# A helical minibinder against a DksA C4-type domain protein

The starting design, a 65-residue minibinder, laid two helices against a DksA C4-type domain-containing protein from Methylobacteriaceae.

Target sequence: MPEDWKDELRQRYAWAARTPLAVGEGWRALLADTFERLDAAIRSVPADANGMAFQCHDVKEKYGTLRIEMVPYVEEVEAICLDAENRSETVCDVCGSTGRVREGAWVMVRCDAHAKGLGA

Starting design: SLERDIARVERFLKANQEFHAEKVAELAELDESSPEYAIAKNFKDRTLVAINKLKEKLAALEAQQ

A model of the two together, with the target as the first chain:
């Protein structure tokens, strides 16, 4: 089901359990890969008394890119979020195929097939 | 670019300030003996450290303009 993968991510990663994943289906693989990398990085940071070192504050598309906000800020963790943001610039948010930033009425990342109707 | 770097740090600073405020509000409502209080306090304290680091980073970037 289209939204089942978002529920799976929230169930799998406690630090994202309550995070709306306001992104398109095309970013499924990118987000799943990024969450796996985030989880690995979080496990390498000394955990606090209850093992809850971070929360995912937000995940959204903004200005065509994938924005992931992890709190509190830690440079290593943020570098993973920045990499995901950069990678999203070439991933169609509808289907996950190679795309590019399209600038129509608003900014988004689409492959040629899904750019139809954007005016780009 | 320096402008993009500044904007990114401002974004992180805002997110961390919002999170810190959320934890302060939670602490006001939680029993000090609860496990939830200990978790929220730890987040608050670490987030304040993060906010201070981000402010230093922003100041350093702005000095390069």
């Amino acid at each position: 089901m289209p939204e089942d993968w978002k529920d799976e991510l929230r169930q799998r990663y406690a630090w994202a359990a309550r995070t709306p994943l306001a992104v398109g289906e095309g970013w499924r693989a990118l987000l799943a890969d990024t969450f796996e990398r985030l989880d690995a990085a979080i496990r390498s940071v000394p955990a606090d008394a209850n093992g809850m070192a971070f929360q995912c504050h937000d995940v959204k598309e903004k200005y065509g890119t994938l924005r992931i906000e992890m709190v509190p800020y830690v440079e290593e963790v943020e570098a993973i979020c920045l990499d995901a943001e950069n990678r999203s610039e070439t991933v169609c948010d509808v289907c996950g195929s190679t795309g590019r930033v399209r600038e129509g009425a608003w900014v988004m990342v689409r492959c040629d097939a899904h750019a139809k109707g954007l005016g780009a | 670019s320096l402008e993009r770097d500044i904007a990114r740090v401002e974004r992180f600073l805002k997110a961390n300030q919002e999170f810190h405020a959320e934890k302060v509000a939670e602490l006001a409502e939680l029993d000090e003996s609860s496990p939830e209080y200990a978790i929220a306090k730890n987040f608050k304290d670490r987030t304040l450290v993060a906010i201070n680091k981000l402010k230093e980073k922003l100041a350093a970037l702005e000095a390069q303009q």

The binder's first helix crossed an acidic target helix, bearing Glu78 and Glu85, and the strands beside it. Its second helix followed target loops containing Ala53, Pro72 and Tyr73. All structures and binding changes described here came from a computational model, and none was measured. Each round was compared with the parent sequence, the best design up to that point.

## The loops around target Asn50 and Pro72

In round 1, mutating asparagine 42 to valine gave a large loss in predicted affinity. Asn42 had hydrogen-bonded to target Asp48, whereas valine, with no polar side-chain group, only rested against target Asn50. Binder Arg46 also lost its hydrogen bond to the backbone of target Ala53, suggesting a disturbance further along the loop.

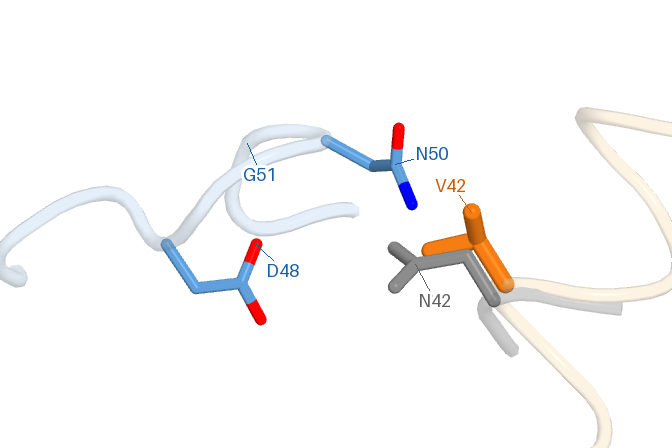
Asparagine 42 to valine beside target Asp48 and Asn50, with the old side chain gray, the new one orange and target residues blue. Dashes in these pictures mark polar contacts in a single prediction; the text follows the consensus of the predictions, so the two can differ.

With alanine 38 to valine and phenylalanine 43 to proline, in round 2, the binder's hold was predicted to loosen greatly. Val38 gained a backbone hydrogen bond to target Asn50, but Pro43 reached only Ala53, where phenylalanine had covered target Met52 through Gln55 and Pro72. Lost packing and proline's tendency to distort helices were plausible causes, although neither mutation was tested alone.

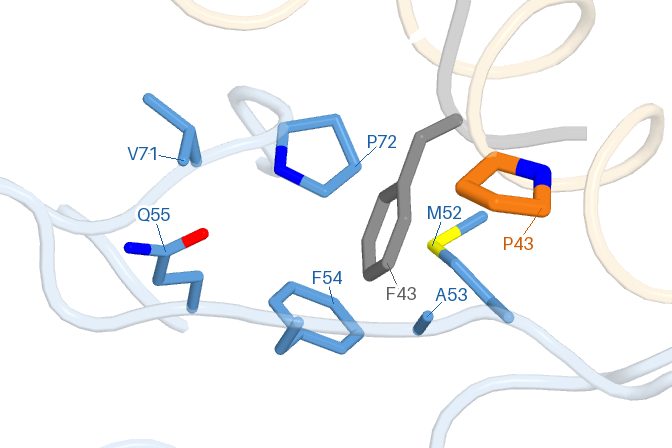
Phenylalanine 43 to proline, with target Met52, Ala53, Phe54 and Pro72.

In round 3, our calculations indicated that phenylalanine 19 to tyrosine, in the first helix, strongly disfavored complex formation. Phe19 had lain against target Gln55 and Val71, but the variant could not be placed reliably. Perhaps the site offered the added hydroxyl neither room nor a partner.

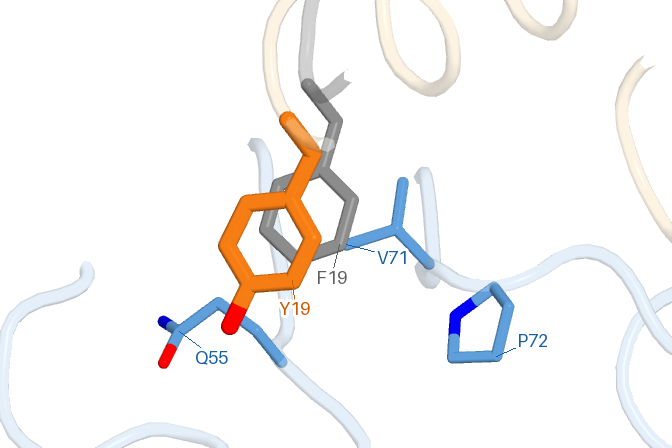
Phenylalanine 19 to tyrosine, with target Gln55, Val71 and Pro72.

Round 4, alanine 50 to glycine, left predicted affinity about the same, and the parent sequence was kept. Removing the methyl group nearly ended this position's contact with target Tyr73. Binder Lys53 now met that ring and may have compensated.

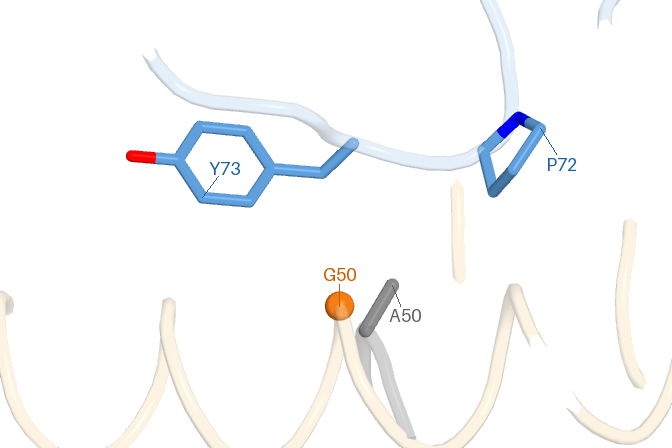
Alanine 50 to glycine, with target Pro72 and Tyr73.

With phenylalanine 43 to methionine, in round 5, the modelled hold became much weaker. Methionine kept only the contact with target Ala53, and Arg46 again lost its backbone partner. Since this mutation came alone, it suggested that a flexible hydrophobic chain could not replace the broad, rigid ring.

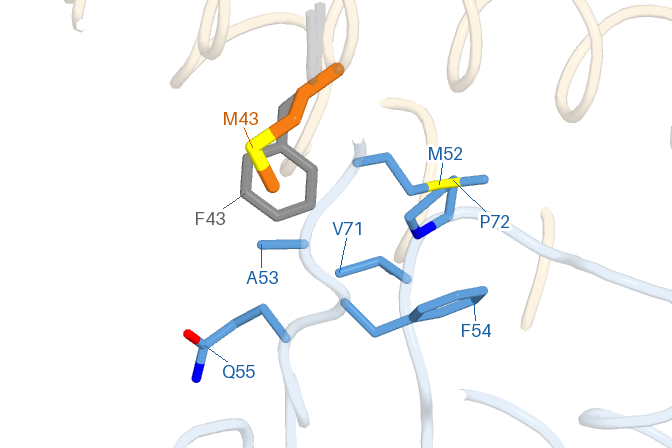
Phenylalanine 43 to methionine, with target Met52, Ala53, Phe54 and Pro72.

For round 6, the calculations indicated that isoleucine 39 to valine favored complex formation, and this variant became the parent sequence. Both side chains touched target Asn50, so the local contacts did not explain the gain. Further away, binder Arg4 and Glu22 formed hydrogen bonds to target Asn86 and His57, and Phe12 met target Leu82. The smaller residue may have let the helices settle differently.

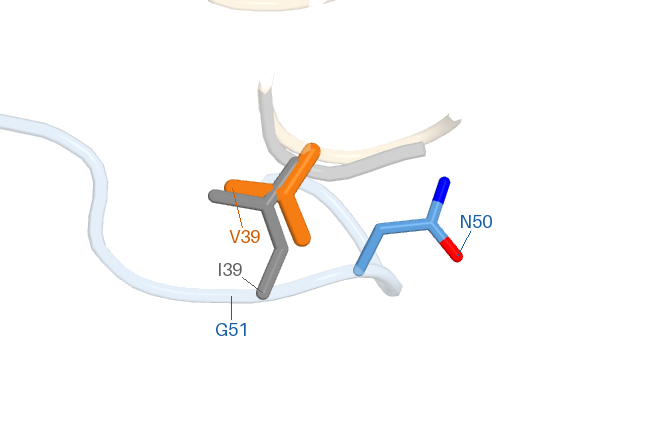
Isoleucine 39 to valine, with target Asn50 and Gly51.

## The strands and the rim of the site

Round 7 combined alanine 15 to glutamate with leucine 54 to phenylalanine, and predicted affinity fell steeply. No dependable binding arrangement emerged. Ala15 had grazed target His57, Glu69 and Val71, while Leu54 had leaned on target Tyr73. Repulsion from Glu69 or crowding at Tyr73 could each have been responsible.

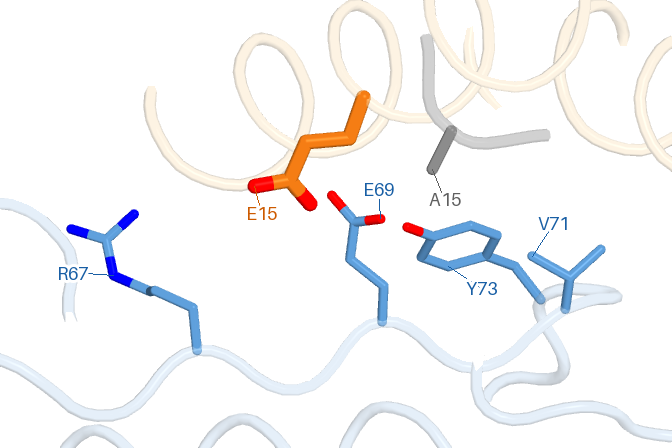
Alanine 15 to glutamate, with target Arg67, Glu69 and Val71.

Given lysine 23 to serine and valine 39 to methionine, in round 8, the binder's grip was expected to slacken severely. Lys23 had only brushed target Gln55, and Val39 had rested on target Asn50. A longer residue at 39 might have obstructed that loop, but the uncertain placement of this double variant left the cause open.

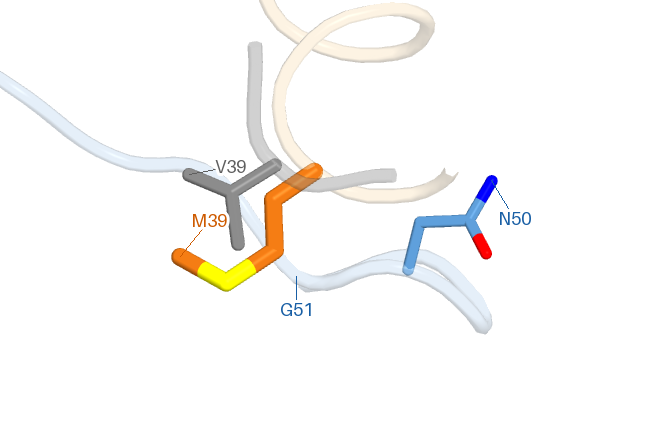
Valine 39 to methionine, with target Asn50 and Gly51.

## The acidic helix and its neighboring strand

In round 9, phenylalanine 12 to lysine together with serine 33 to glycine was calculated to favor the complex, and both mutations entered the parent sequence. Phe12 had contacted target Tyr73, Glu78 and Leu82. Lysine instead formed salt bridges with target Glu69 and Glu78 and a hydrogen bond to the backbone of Ile68. Binder Arg8 also paired with Glu78, although the hydrogen bonds from Arg4 and Glu22 disappeared.

Position 33, in a binder loop, had no lasting target contact before or after. A positive charge between acidic side chains was therefore the likelier explanation, but the glycine's contribution was not separated from it.

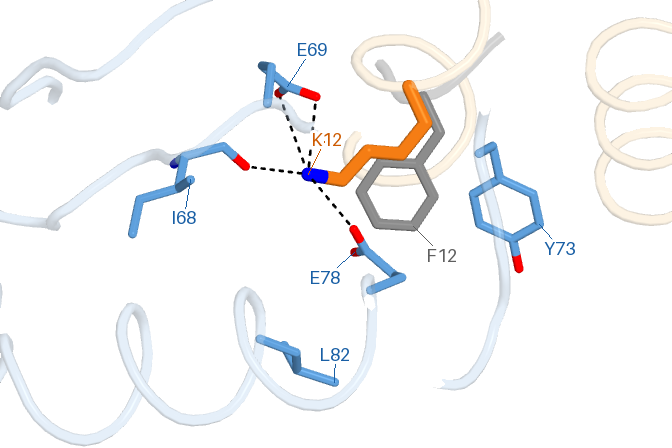
Phenylalanine 12 to lysine, with target Ile68, Glu69, Tyr73 and Glu78.

Arginine 8 to asparagine, in round 10, brought a loss in computed affinity. Arg8 had formed salt bridges with target Glu78 and Glu85 while lying across Leu82. The short, neutral asparagine scarcely reached Leu82 and made neither bridge, implying that this surface suited a long, positively charged side chain.

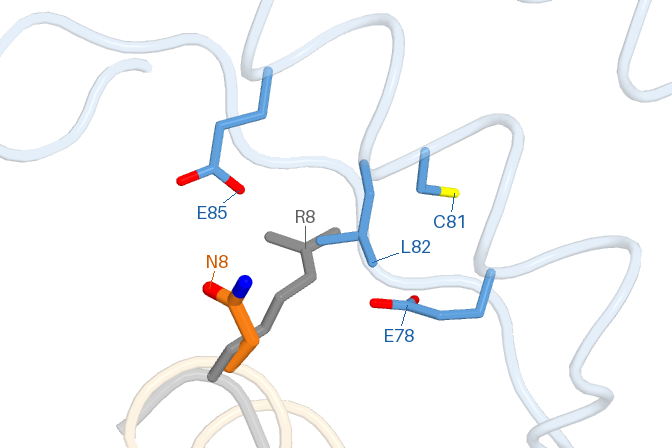
Arginine 8 to asparagine, with target Glu78, Leu82 and Glu85.

With alanine 15 to arginine, in round 11, the hold was predicted to stay much as it was, so alanine remained. Arginine kept the contacts with target His57 and Glu69, reached Val71 and hydrogen-bonded to His57. However, binder Arg11, Lys12 and Glu18 lost polar interactions with target Glu85, Ile68 and His57, respectively. The gains and losses apparently cancelled.

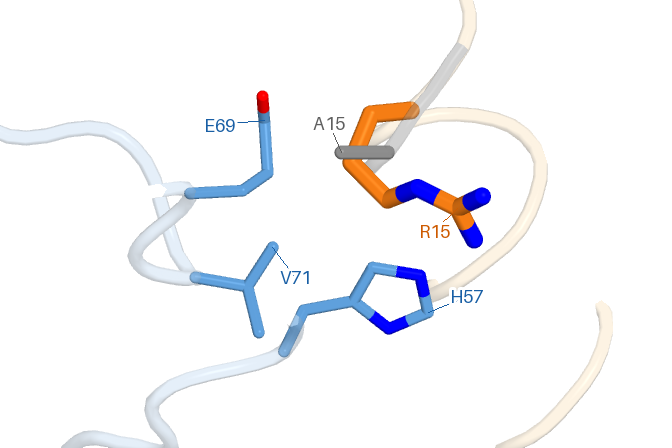
Alanine 15 to arginine, with target His57, Glu69 and Val71.

## Both helices across the strands and loops

In round 12, the calculations showed lysine 23 to tyrosine weighing heavily against complex formation. Tyrosine only skimmed target Gln55, His57 and Val71, yet the binder shifted on the target. Arg8 lost its salt bridge to target Glu78, and Lys12 left target Ile68 and Glu69. The bulky ring seemed to displace useful interactions while adding little itself.

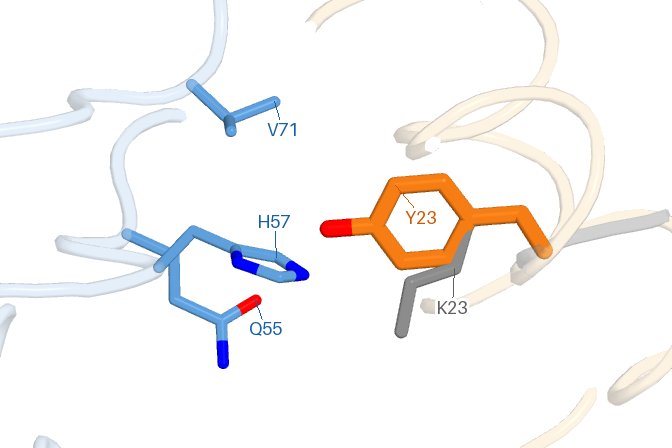
Lysine 23 to tyrosine, with the old binder laid onto the new pose beside target Gln55, His57 and Val71.

Round 13, phenylalanine 19 to isoleucine with phenylalanine 43 to valine, produced a large drop in predicted affinity. Ile19 kept target Val71 and gained His57, but lost Gln55 and Pro72. Val43 retained only a glancing contact with target Ala53, and Arg46 lost its hydrogen bond there. The smaller, branched residues probably covered too little surface, though their separate costs were unknown.

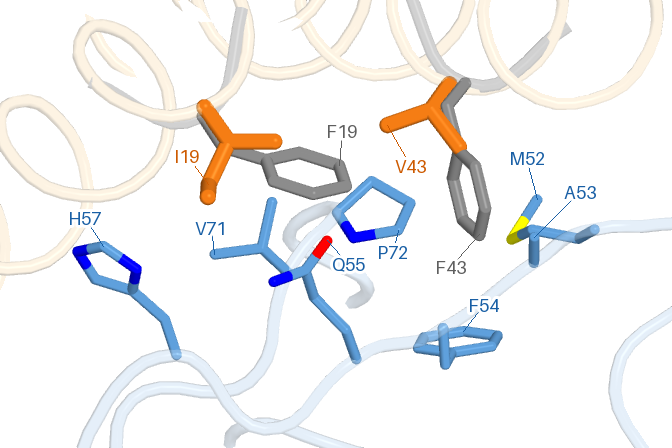
Phenylalanine 19 to isoleucine and phenylalanine 43 to valine, with target Ala53, Gln55, His57, Val71 and Pro72.

With arginine 11 to tyrosine and leucine 54 to phenylalanine, in round 14, the modelled hold loosened sharply, and the binder's position became uncertain. Arg11 had formed a salt bridge with target Glu85, despite lying near the like charge of target Arg67, and tyrosine could not reproduce that bridge. Phe54, replacing the leucine beside target Tyr73, was also suspect after round 7, but was never tested alone.

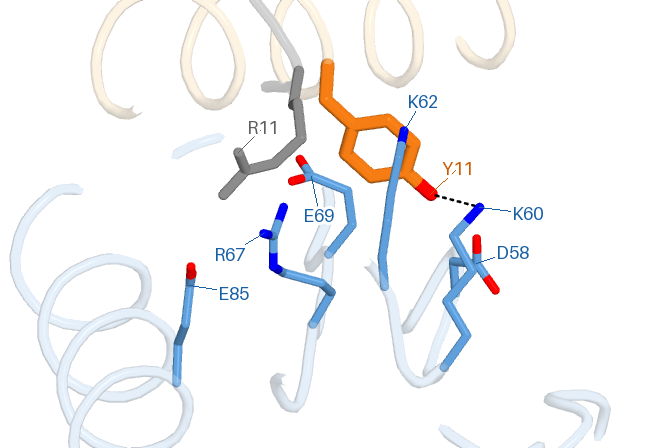
Arginine 11 to tyrosine, with target Arg67, Glu69 and Glu85.

In round 15, lysine 12 to phenylalanine with threonine 47 to serine was computed to disfavor the complex strongly. The restored ring touched target Glu69, Tyr73 and Glu78 without lysine's salt bridges or backbone hydrogen bond. Serine, lacking threonine's methyl group, almost lost contact with target Pro72. The result was consistent with a preference for Lys12, although either mutation could have contributed.

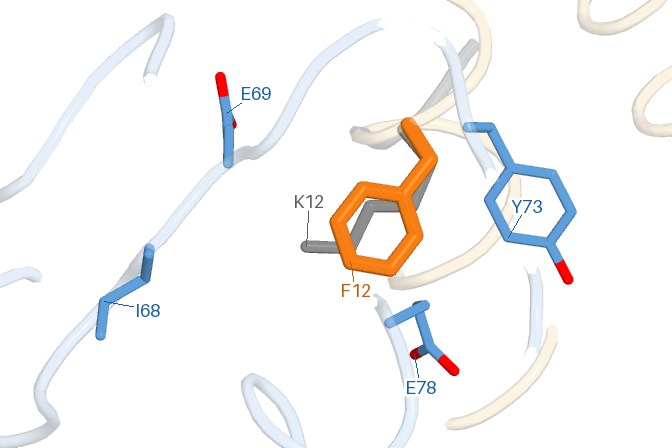
Lysine 12 to phenylalanine, with target Ile68, Glu69, Tyr73 and Glu78.

Round 16 paired arginine 11 to lysine with phenylalanine 19 to lysine, and the predicted loss in affinity was large. The model found no reliable placement. Position 11 kept a positive charge for target Glu85, whereas position 19 exchanged a ring against target Val71 and Pro72 for a charged chain. The latter seemed the more disruptive change, but this remained an inference.

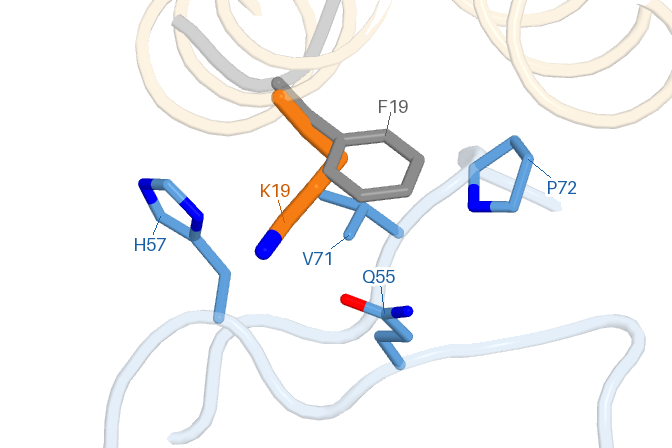
Phenylalanine 19 to lysine, laid onto the earlier design's pose beside target Gln55, Val71 and Pro72.

## The resulting complex

The best design was that of round 9, carrying isoleucine 39 to valine, phenylalanine 12 to lysine and serine 33 to glycine. Its predicted binding was far better than the starting design's, and its interface was modelled with confidence.

Final design: SLERDIARVERKLKANQEFHAEKVAELAELDEGSPEYAVAKNFKDRTLVAINKLKEKLAALEAQQ

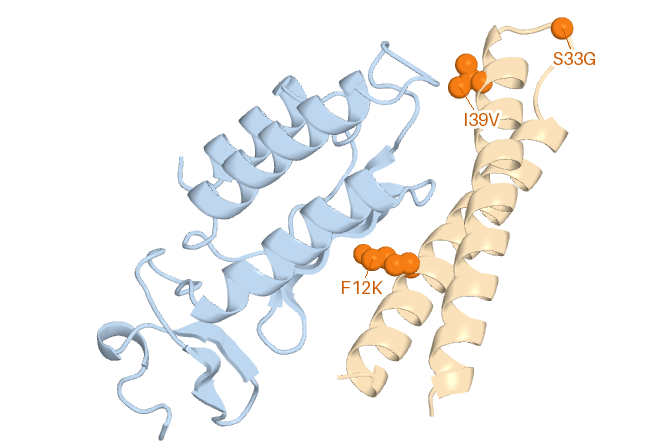
The whole final complex, with the target pale blue, the binder pale orange and side chains that differ from the start shown as orange spheres.

## What the target wants from a binder

The predictions favored long, positively charged side chains facing the target's acidic surface. Binder Arg8 and Lys12 reached target Glu69, Glu78 and Glu85, supported by Arg11 at Glu85 and Arg4 at Glu89. Beside this charged region, they favored phenylalanine at binder positions 19 and 43, covering target Val71, Pro72 and the Met52 to Phe54 loop. Every variant that replaced either ring fared far worse.

Around that core, binder Arg46 hydrogen-bonded to the backbone of target Ala53, while Thr47 and Leu54 rested against target Pro72 and Tyr73. Valine was preferred to isoleucine at position 39, and asparagine to valine at 42, although neither position kept a steady contact in the final model. Position 50 tolerated glycine and position 15 arginine, without predicted benefit.

The calculations argued against a short, neutral residue at binder position 8, a bulky ring at 23, and even an added hydroxyl at 19. More tentatively, since these appeared only in paired mutations, they discouraged glutamate at 15, methionine at 39 and phenylalanine at 54.